# Tuning a minibinder against an archaeal retropepsin-like protein

The target is a retropepsin-like domain-containing protein from Archaea.

Target sequence: MALSYKFKRFRLEDGTYTKRPIIDIILKNDDKSLEFGAILDSGSDITTIPKAVADYLELKTEDKEVEMVGYKGKGKVKQSRITIIFKSKVQRQDEILSRVPVAIMQDPEEQDIIIGTSGVFEHFKIVFNDTKNIILTRLINF

Starting binder: SKREIFVNIMKLIVSRFLRRLDQIQEEGGLTSDEKARAIREAIEEYRRKLAEIAEEMRKYLEEED

Predicted complex (target, then binder):
């Protein structure tokens, strides 16, 4: 089954525009979940989420803060794992990835949810169809 | 505290909602009807998220007593 998403337009600080691939996901830990639009970023190794999200979902974290260079530059993070549900427009065909490594941004001003490669990209064939659509197809492992 | 957790997630949801409204206004190629529908959908999603969090907060406050 294929998941289909659209690029969305963002205004940059210098007043110009860019298009970013936004995918619809549910972030889940145990019986708590929240739905978000997330940036799909093949240039990021690790998925990142805001601290407010991690705290609400009650993610268990490693105590050690580490410095990470990521989507928006350097920042302190704590590491954890999370369940990510990739929502499908086509009936009951959501794709679920468990125990995905995540970096929890410690800066309270960070609001972006960025899907990185680790624990995610090996599960999908990903097609960037021009700058309009992104198609994710779950890979079948034998 | 748990109260700070609820305030912080609500702040995040509000901020992201406002950003979503700005994106809809700035998105080229949408008709007026398409923008109106996108705004209505964003509002309904926002309402559902806040209601869910408010219910969790209410449960927490009852347990604290």
């Amino acid at each position: 089954m294929a998941l289909s998403y659209k690029f969305k337009r963002f205004r940059l600080e210098d007043g110009t525009y860019t298009k970013r691939p936004i995918i619809d996901i549910i972030l889940k830990n145990d019986d708590k979940s929240l739905e978000f639009g997330a940036i799909l970023d093949s240039g990021s190794d690790i998925t990142t989420i805001p601290k407010a999200v991690a705290d609400y979902l009650e993610l268990k974290t490693e105590d050690k803060e580490v410095e990470m260079v990521g989507y928006k530059g350097k920042g302190k993070v704590k590491q954890s794992r999370i369940t990510i549900i990739f929502k499908s427009k086509v009936q009951r065909q959501d794709e679920i990835l468990s125990r995905v490594p995540v970096a929890i941004m410690q800066d309270p001003e960070e609001q972006d949810i960025i899907i990185g490669t680790s624990g995610v990209f090996e599960h999908f064939k990903i097609v960037f169809n021009d700058t309009k659509n992104i198609i994710l197809t779950r890979l079948i492992n034998f | 505290s748990k109260r700070e957790i609820f305030v912080n997630i609500m702040k995040l949801i509000v901020s992201r909602f406002l950003r979503r409204l700005d994106q809809i206004q700035e998105e080229g190629g949408l008709t007026s009807d398409e923008k109106a529908r996108a705004i209505r959908e964003a509002i309904e999603e926002y309402r559902r998220k806040l209601a869910e969090i408010a219910e969790e907060m209410r449960k927490y406050l009852e347990e604290e007593d």

All structures and binding effects described here come from computational prediction, with none measured in a laboratory.

## 1. Q23->L and E56->Q

Binder Q23 rests against target F10, and binder E56 forms a salt bridge with target K32. What happens when one becomes hydrophobic and the other loses its charge?

The mutant is predicted to strengthen binding and becomes the parent sequence. L23 reaches target F10, R11 and Y17, while Q56 lies against target K32 and Y56 and hydrogen-bonds to the D31 backbone. Binder E26 also gains a hydrogen bond to target Y17. The broader contact plausibly outweighs the lost salt bridge, though neither change is isolated.

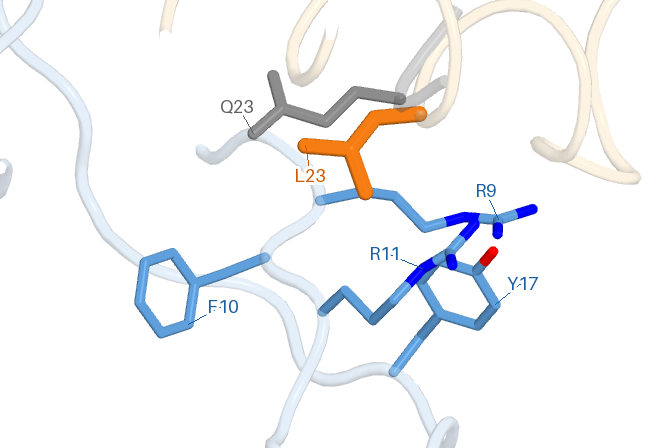
Q23->L beside target R9, F10, R11 and Y17, with the old side chain gray, the new one orange and target residues blue. Dashes in these pictures mark polar contacts in a single prediction; some don't hold up in repeat predictions, and the text doesn't count them.

## 2. K49->A and E55->R

Binder K49 lies along target L34, E35 and F36 and hydrogen-bonds to the E35 backbone; binder E55 has no lasting target contact. How does trimming one and reversing the other's charge fare?

The pair is favored by the calculation, and both changes enter the parent sequence. A49 only grazes target L34, and R55 makes no consistent contact, so the contacts do not explain the gain.

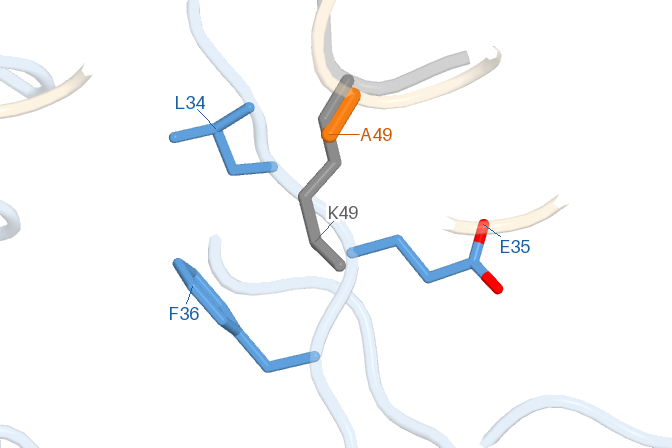
K49->A beside target L34, E35 and F36.

## 3. L12->F and R48->K

Binder L12 touches target P50 and Q111. Binder R48 pairs with target E35 but sits near the like-charged K87. What do a ring and a different positive group do?

Predicted binding is about the same, so the parent sequence stays. F12 adds target F36, A52 and V53, and K48 keeps the salt bridge. Binder R19 loses its pairing with target D112, which may offset the extra packing.

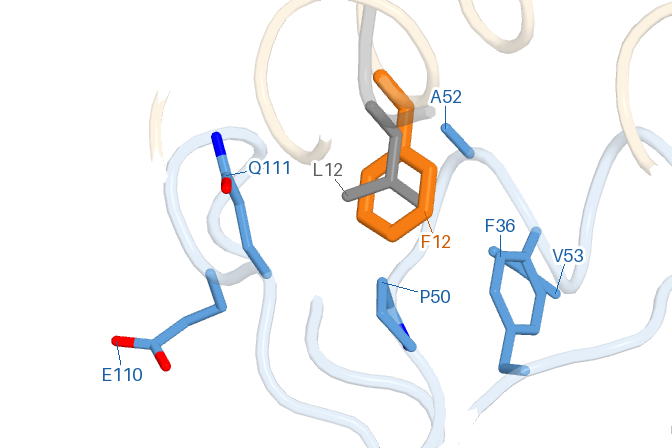
L12->F among target F36, P50, A52, V53 and Q111.

## 4. E27->D and Q56->R

Binder E27 leans on target R9, while binder Q56 contacts target K32, Y56 and the D31 backbone. How do a shorter acid and an added positive charge compare?

The mutant comes out level in the prediction and is not kept. D27 forms a salt bridge with target R9. R56 forms one with target E58 and moves its backbone hydrogen bond from target D31 to Y56. Such exposed charge pairs may gain little over contact with water.

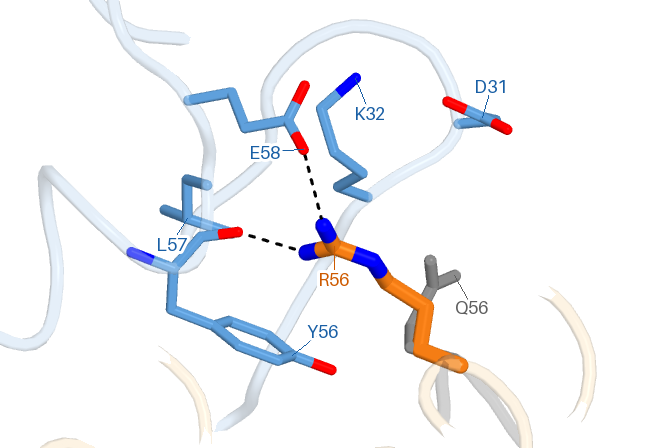
Q56->R near target D31, K32, Y56 and E58.

## 5. I9->L and L12->Y

Binder I9 nestles among target L34, A52, V53 and Y56, and binder L12 meets target P50 and Q111. What follows from reshaping both?

These changes are predicted to weaken binding and are dropped. L9 loses target A52. Y12 reaches the same residues as F12 and hydrogen-bonds to the target Q111 backbone, while binder R16 loses its own bond there. Since phenylalanine was tolerated, the hydroxyl or the altered branching at position 9 may be responsible.

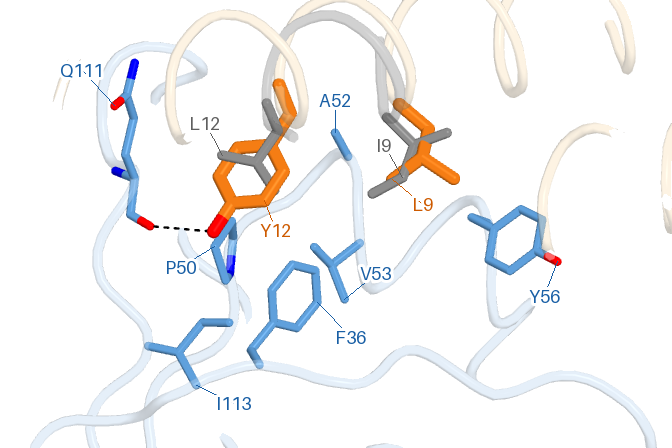
I9->L and L12->Y among target F36, P50, A52, V53, Y56 and Q111.

## 6. F6->I and S15->Q

Binder F6 sits against target Y56, and binder S15 hydrogen-bonds to target Q111. How do an aliphatic group and a longer polar one perform?

The mutant comes out behind in the prediction, leaving the parent sequence in place. Both new residues keep their partners, although binder I13 loses target F36. Isoleucine may suit a tyrosine less well than another ring does, but the contacts give no clear cause.

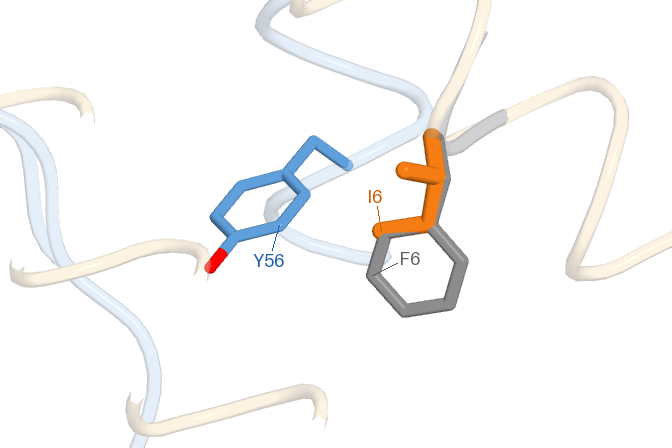
F6->I beside target Y56.

## 7. K11->E and I53->V

Binder K11 has no persistent target contact, and binder I53 touches target L34 and Y56. Does reversing one charge and removing one carbon matter?

The calculation finds little difference, and the parent sequence stands. E11 remains uninvolved, while V53 in the binder still reaches both partners, suggesting that a slightly smaller branched residue suffices.

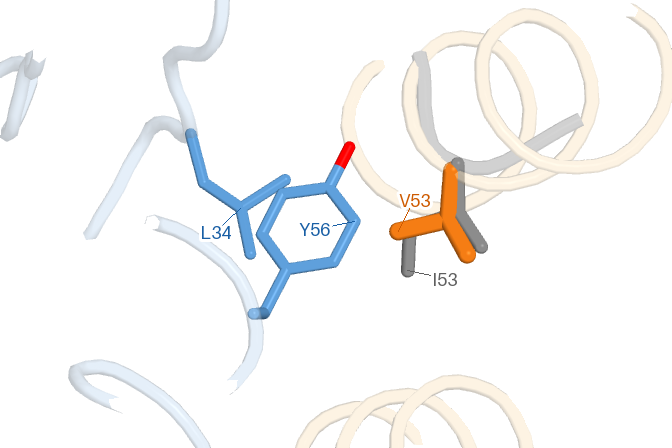
I53->V beside target L34 and Y56.

## 8. R16->Y and L23->I

Binder R16 lies against target F36 and hydrogen-bonds to the backbones of G37 and Q111. Binder L23 now contacts target R11 and Y17. What do these substitutions do?

They are predicted to diminish binding sharply and are discarded. Y16 retains target F36 but neither hydrogen bond, and I23 shifts to target R9, F10 and Y17. Arginine's long, multi-donor side chain can bridge backbone carbonyls, so its loss is a likely cause, though I23 may contribute.

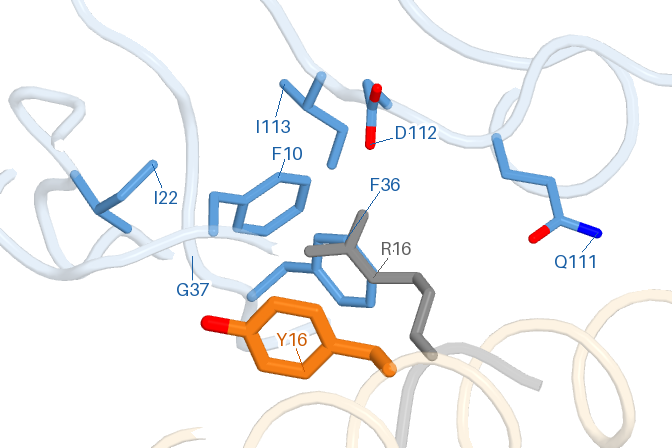
R16->Y near target F36, G37, Q111 and D112.

## 9. N8->T and R16->Q

Binder N8 only brushes target A52, while binder R16 links target F36, G37 and Q111. How do threonine and glutamine compare?

The mutant is strongly disfavored by the calculation and is set aside. T8 settles against target A52. Q16 keeps target F36 and the G37 hydrogen bond but misses Q111. Both replacements of R16 lose that link, suggesting that arginine's reach, and perhaps its charge, matters.

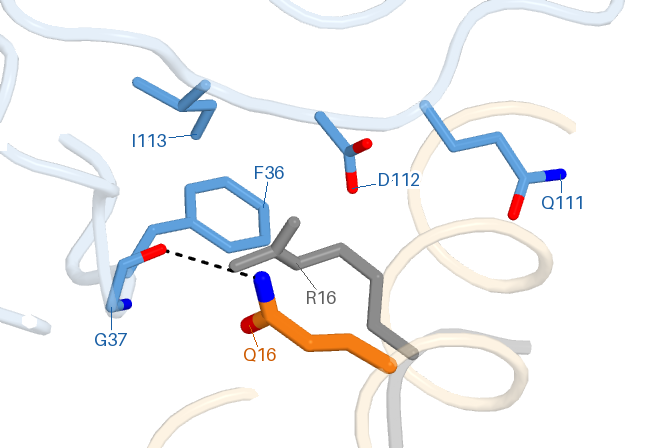
R16->Q near target F36, G37 and Q111.

## 10. S15->K and E26->G

Binder S15 hydrogen-bonds to target Q111. Binder E26 pairs with target R11, hydrogen-bonds to Y17 and has a backbone hydrogen bond with R9. What happens when one side chain grows and the other disappears?

Predicted binding hardly moves, so neither change is kept. K15 touches target Q111 without a hydrogen bond, and G26 makes only a backbone hydrogen bond with target R11. The original polar contacts appear dispensable.

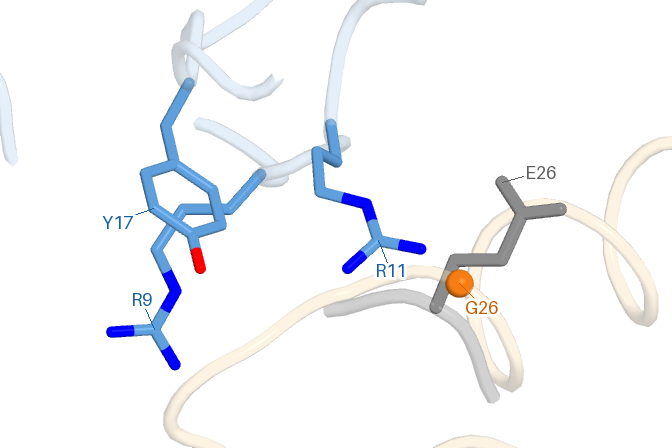
E26->G near target R9, R11 and Y17.

## 11. E26->G and I53->V

Binder E26 engages target R9, R11 and Y17, and binder I53 meets target L34 and Y56. What is the effect of shrinking both together?

The prediction is roughly a tie, and the parent sequence remains. G26 just skims target R9, binder V53 keeps its partners, and binder E27 gains a salt bridge with target R9. This supports some tolerance at both positions.

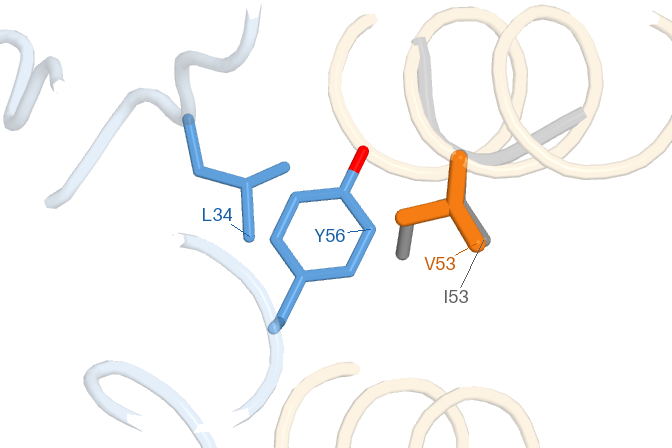
I53->V next to target L34 and Y56.

## 12. I13->V and L23->P

Binder I13 touches target F36, and binder L23 touches target R11 and Y17. How do a smaller residue and a proline in the first helix fare?

The calculation favors neither version, so the parent sequence continues. V13 gives up target F36 and only grazes L34, while P23 contacts target R9, F10 and Y17. Proline usually disturbs helices, but its nonpolar ring may compensate here.

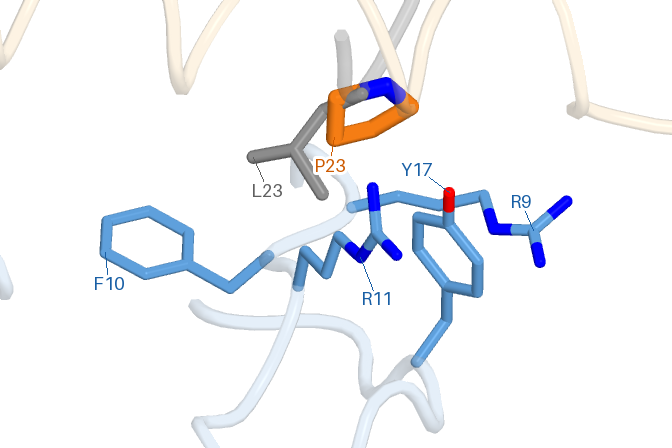
L23->P beside target R9, F10, R11 and Y17.

## 13. L12->N and E26->Q

Binder L12 rests on target P50 and Q111, and binder E26 bonds with target R9, R11 and Y17. What happens when both become amides?

The mutant comes out far behind in the prediction and is rejected. The model cannot place it reliably, so its contacts are unknown. Because even glycine was tolerated at position 26, the likelier cause is polar N12 facing a largely hydrophobic patch.

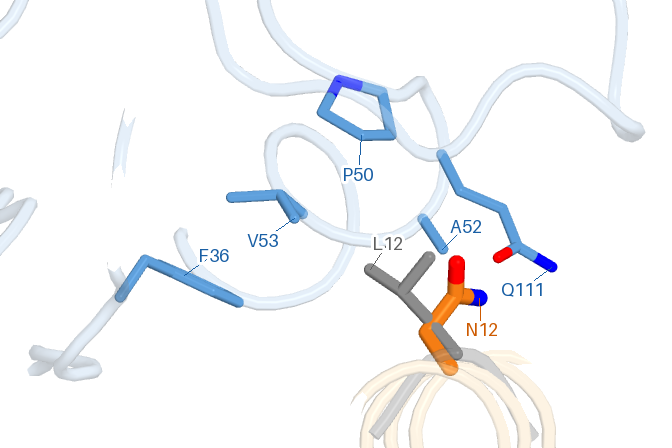
L12->N, overlaid on the parent's pose, near target F36, P50, A52, V53 and Q111.

## 14. L23->A and Q56->K

Binder L23 contacts target R11 and Y17, while binder Q56 contacts target D31, K32 and Y56. What do alanine and lysine bring?

They are predicted to weaken binding greatly and are not adopted. A23 touches target R9 and Y17. K56 keeps the target D31 backbone bond and Y56 but loses K32, and binder K59 loses its salt bridge with target D31. Arginine was tolerated at position 56, so positive charge alone is a poor explanation; alanine's small surface may matter.

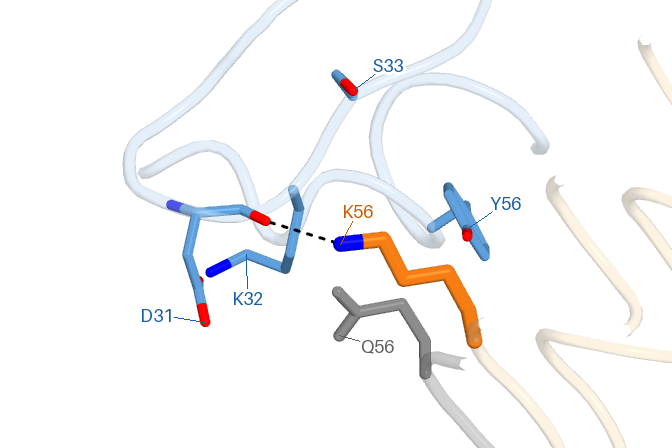
Q56->K near target D31, K32, S33 and Y56.

## 15. I9->L and I53->F

Binder I9 and I53 both touch target L34 and Y56, and I9 also reaches target A52 and V53. How does this cluster respond to different shapes?

The calculation heavily disfavors the mutant, and the parent sequence holds. L9 loses target A52 and V53, and F53 has no stable target contact. The ring may be too bulky, and leucine seems a poorer fit in both mutants that carry it.

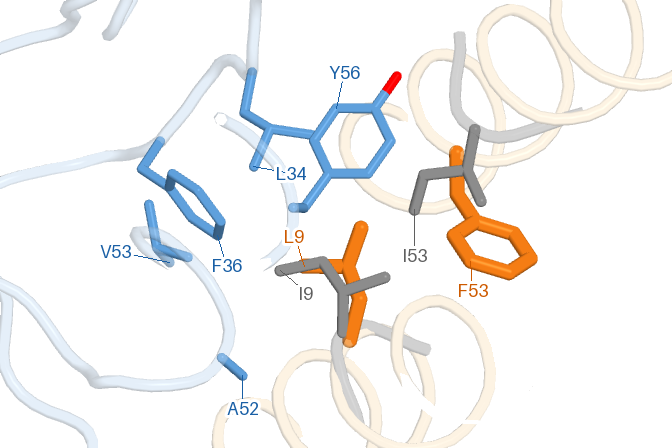
I9->L and I53->F among target L34, F36, A52, V53 and Y56.

## 16. L23->I and R48->Y

Binder L23 meets target R11 and Y17, and binder R48 forms a salt bridge with target E35. What follows from isoleucine and tyrosine here?

The changes are predicted to diminish binding and are left out. I23 trades target R11 for R9, and Y48 makes no lasting contact. Lysine kept the salt bridge and was tolerated, so the lost charge may matter, though I23 could share the cost.

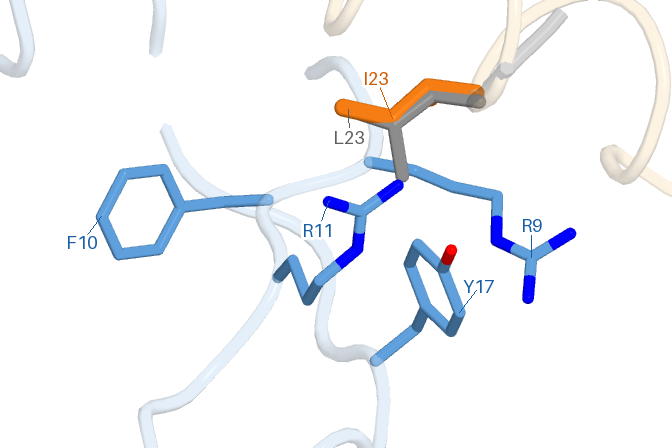
L23->I beside target R9, F10, R11 and Y17.

## What the target wants

The best design is mutant 2, carrying Q23->L, K49->A, E55->R and E56->Q. It comes out ahead of the start in the prediction, with a confidently modelled interface.

Final binder: SKREIFVNIMKLIVSRFLRRLDLIQEEGGLTSDEKARAIREAIEEYRRALAEIARQMRKYLEEED

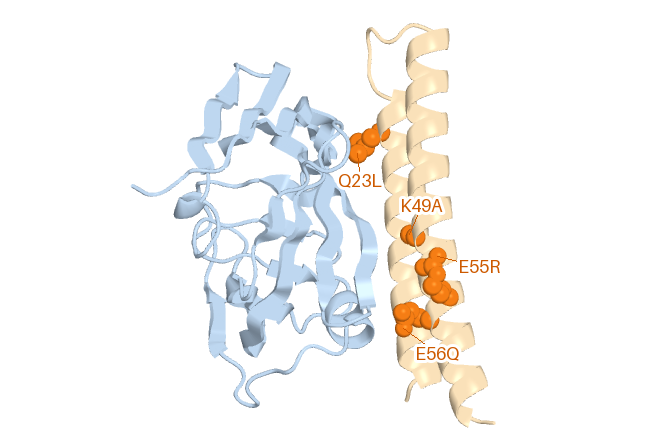
The final complex, with the target pale blue, the binder pale orange and side chains that differ from the start as orange spheres.

Since every mutant pairs two changes, preferences at single positions are inferences. The predictions favor a closely fitted hydrophobic core around target L34, P50, A52, V53 and Y56: binder F6, I9, leucine or phenylalanine at 12, and isoleucine or valine at 53. They also favor binder R16 bridging the target G37 and Q111 backbones, L23 against target Y17 (with proline tolerated), and a positive residue at 48 facing target E35. Binder positions 11, 13, 26 and 27 look more forgiving.

The calculations argue against replacing binder R16 and against leucine at 9, asparagine or tyrosine at 12, alanine or isoleucine at 23, and a bulky ring at 53. Extra salt bridges at the rim bring no clear predicted gain.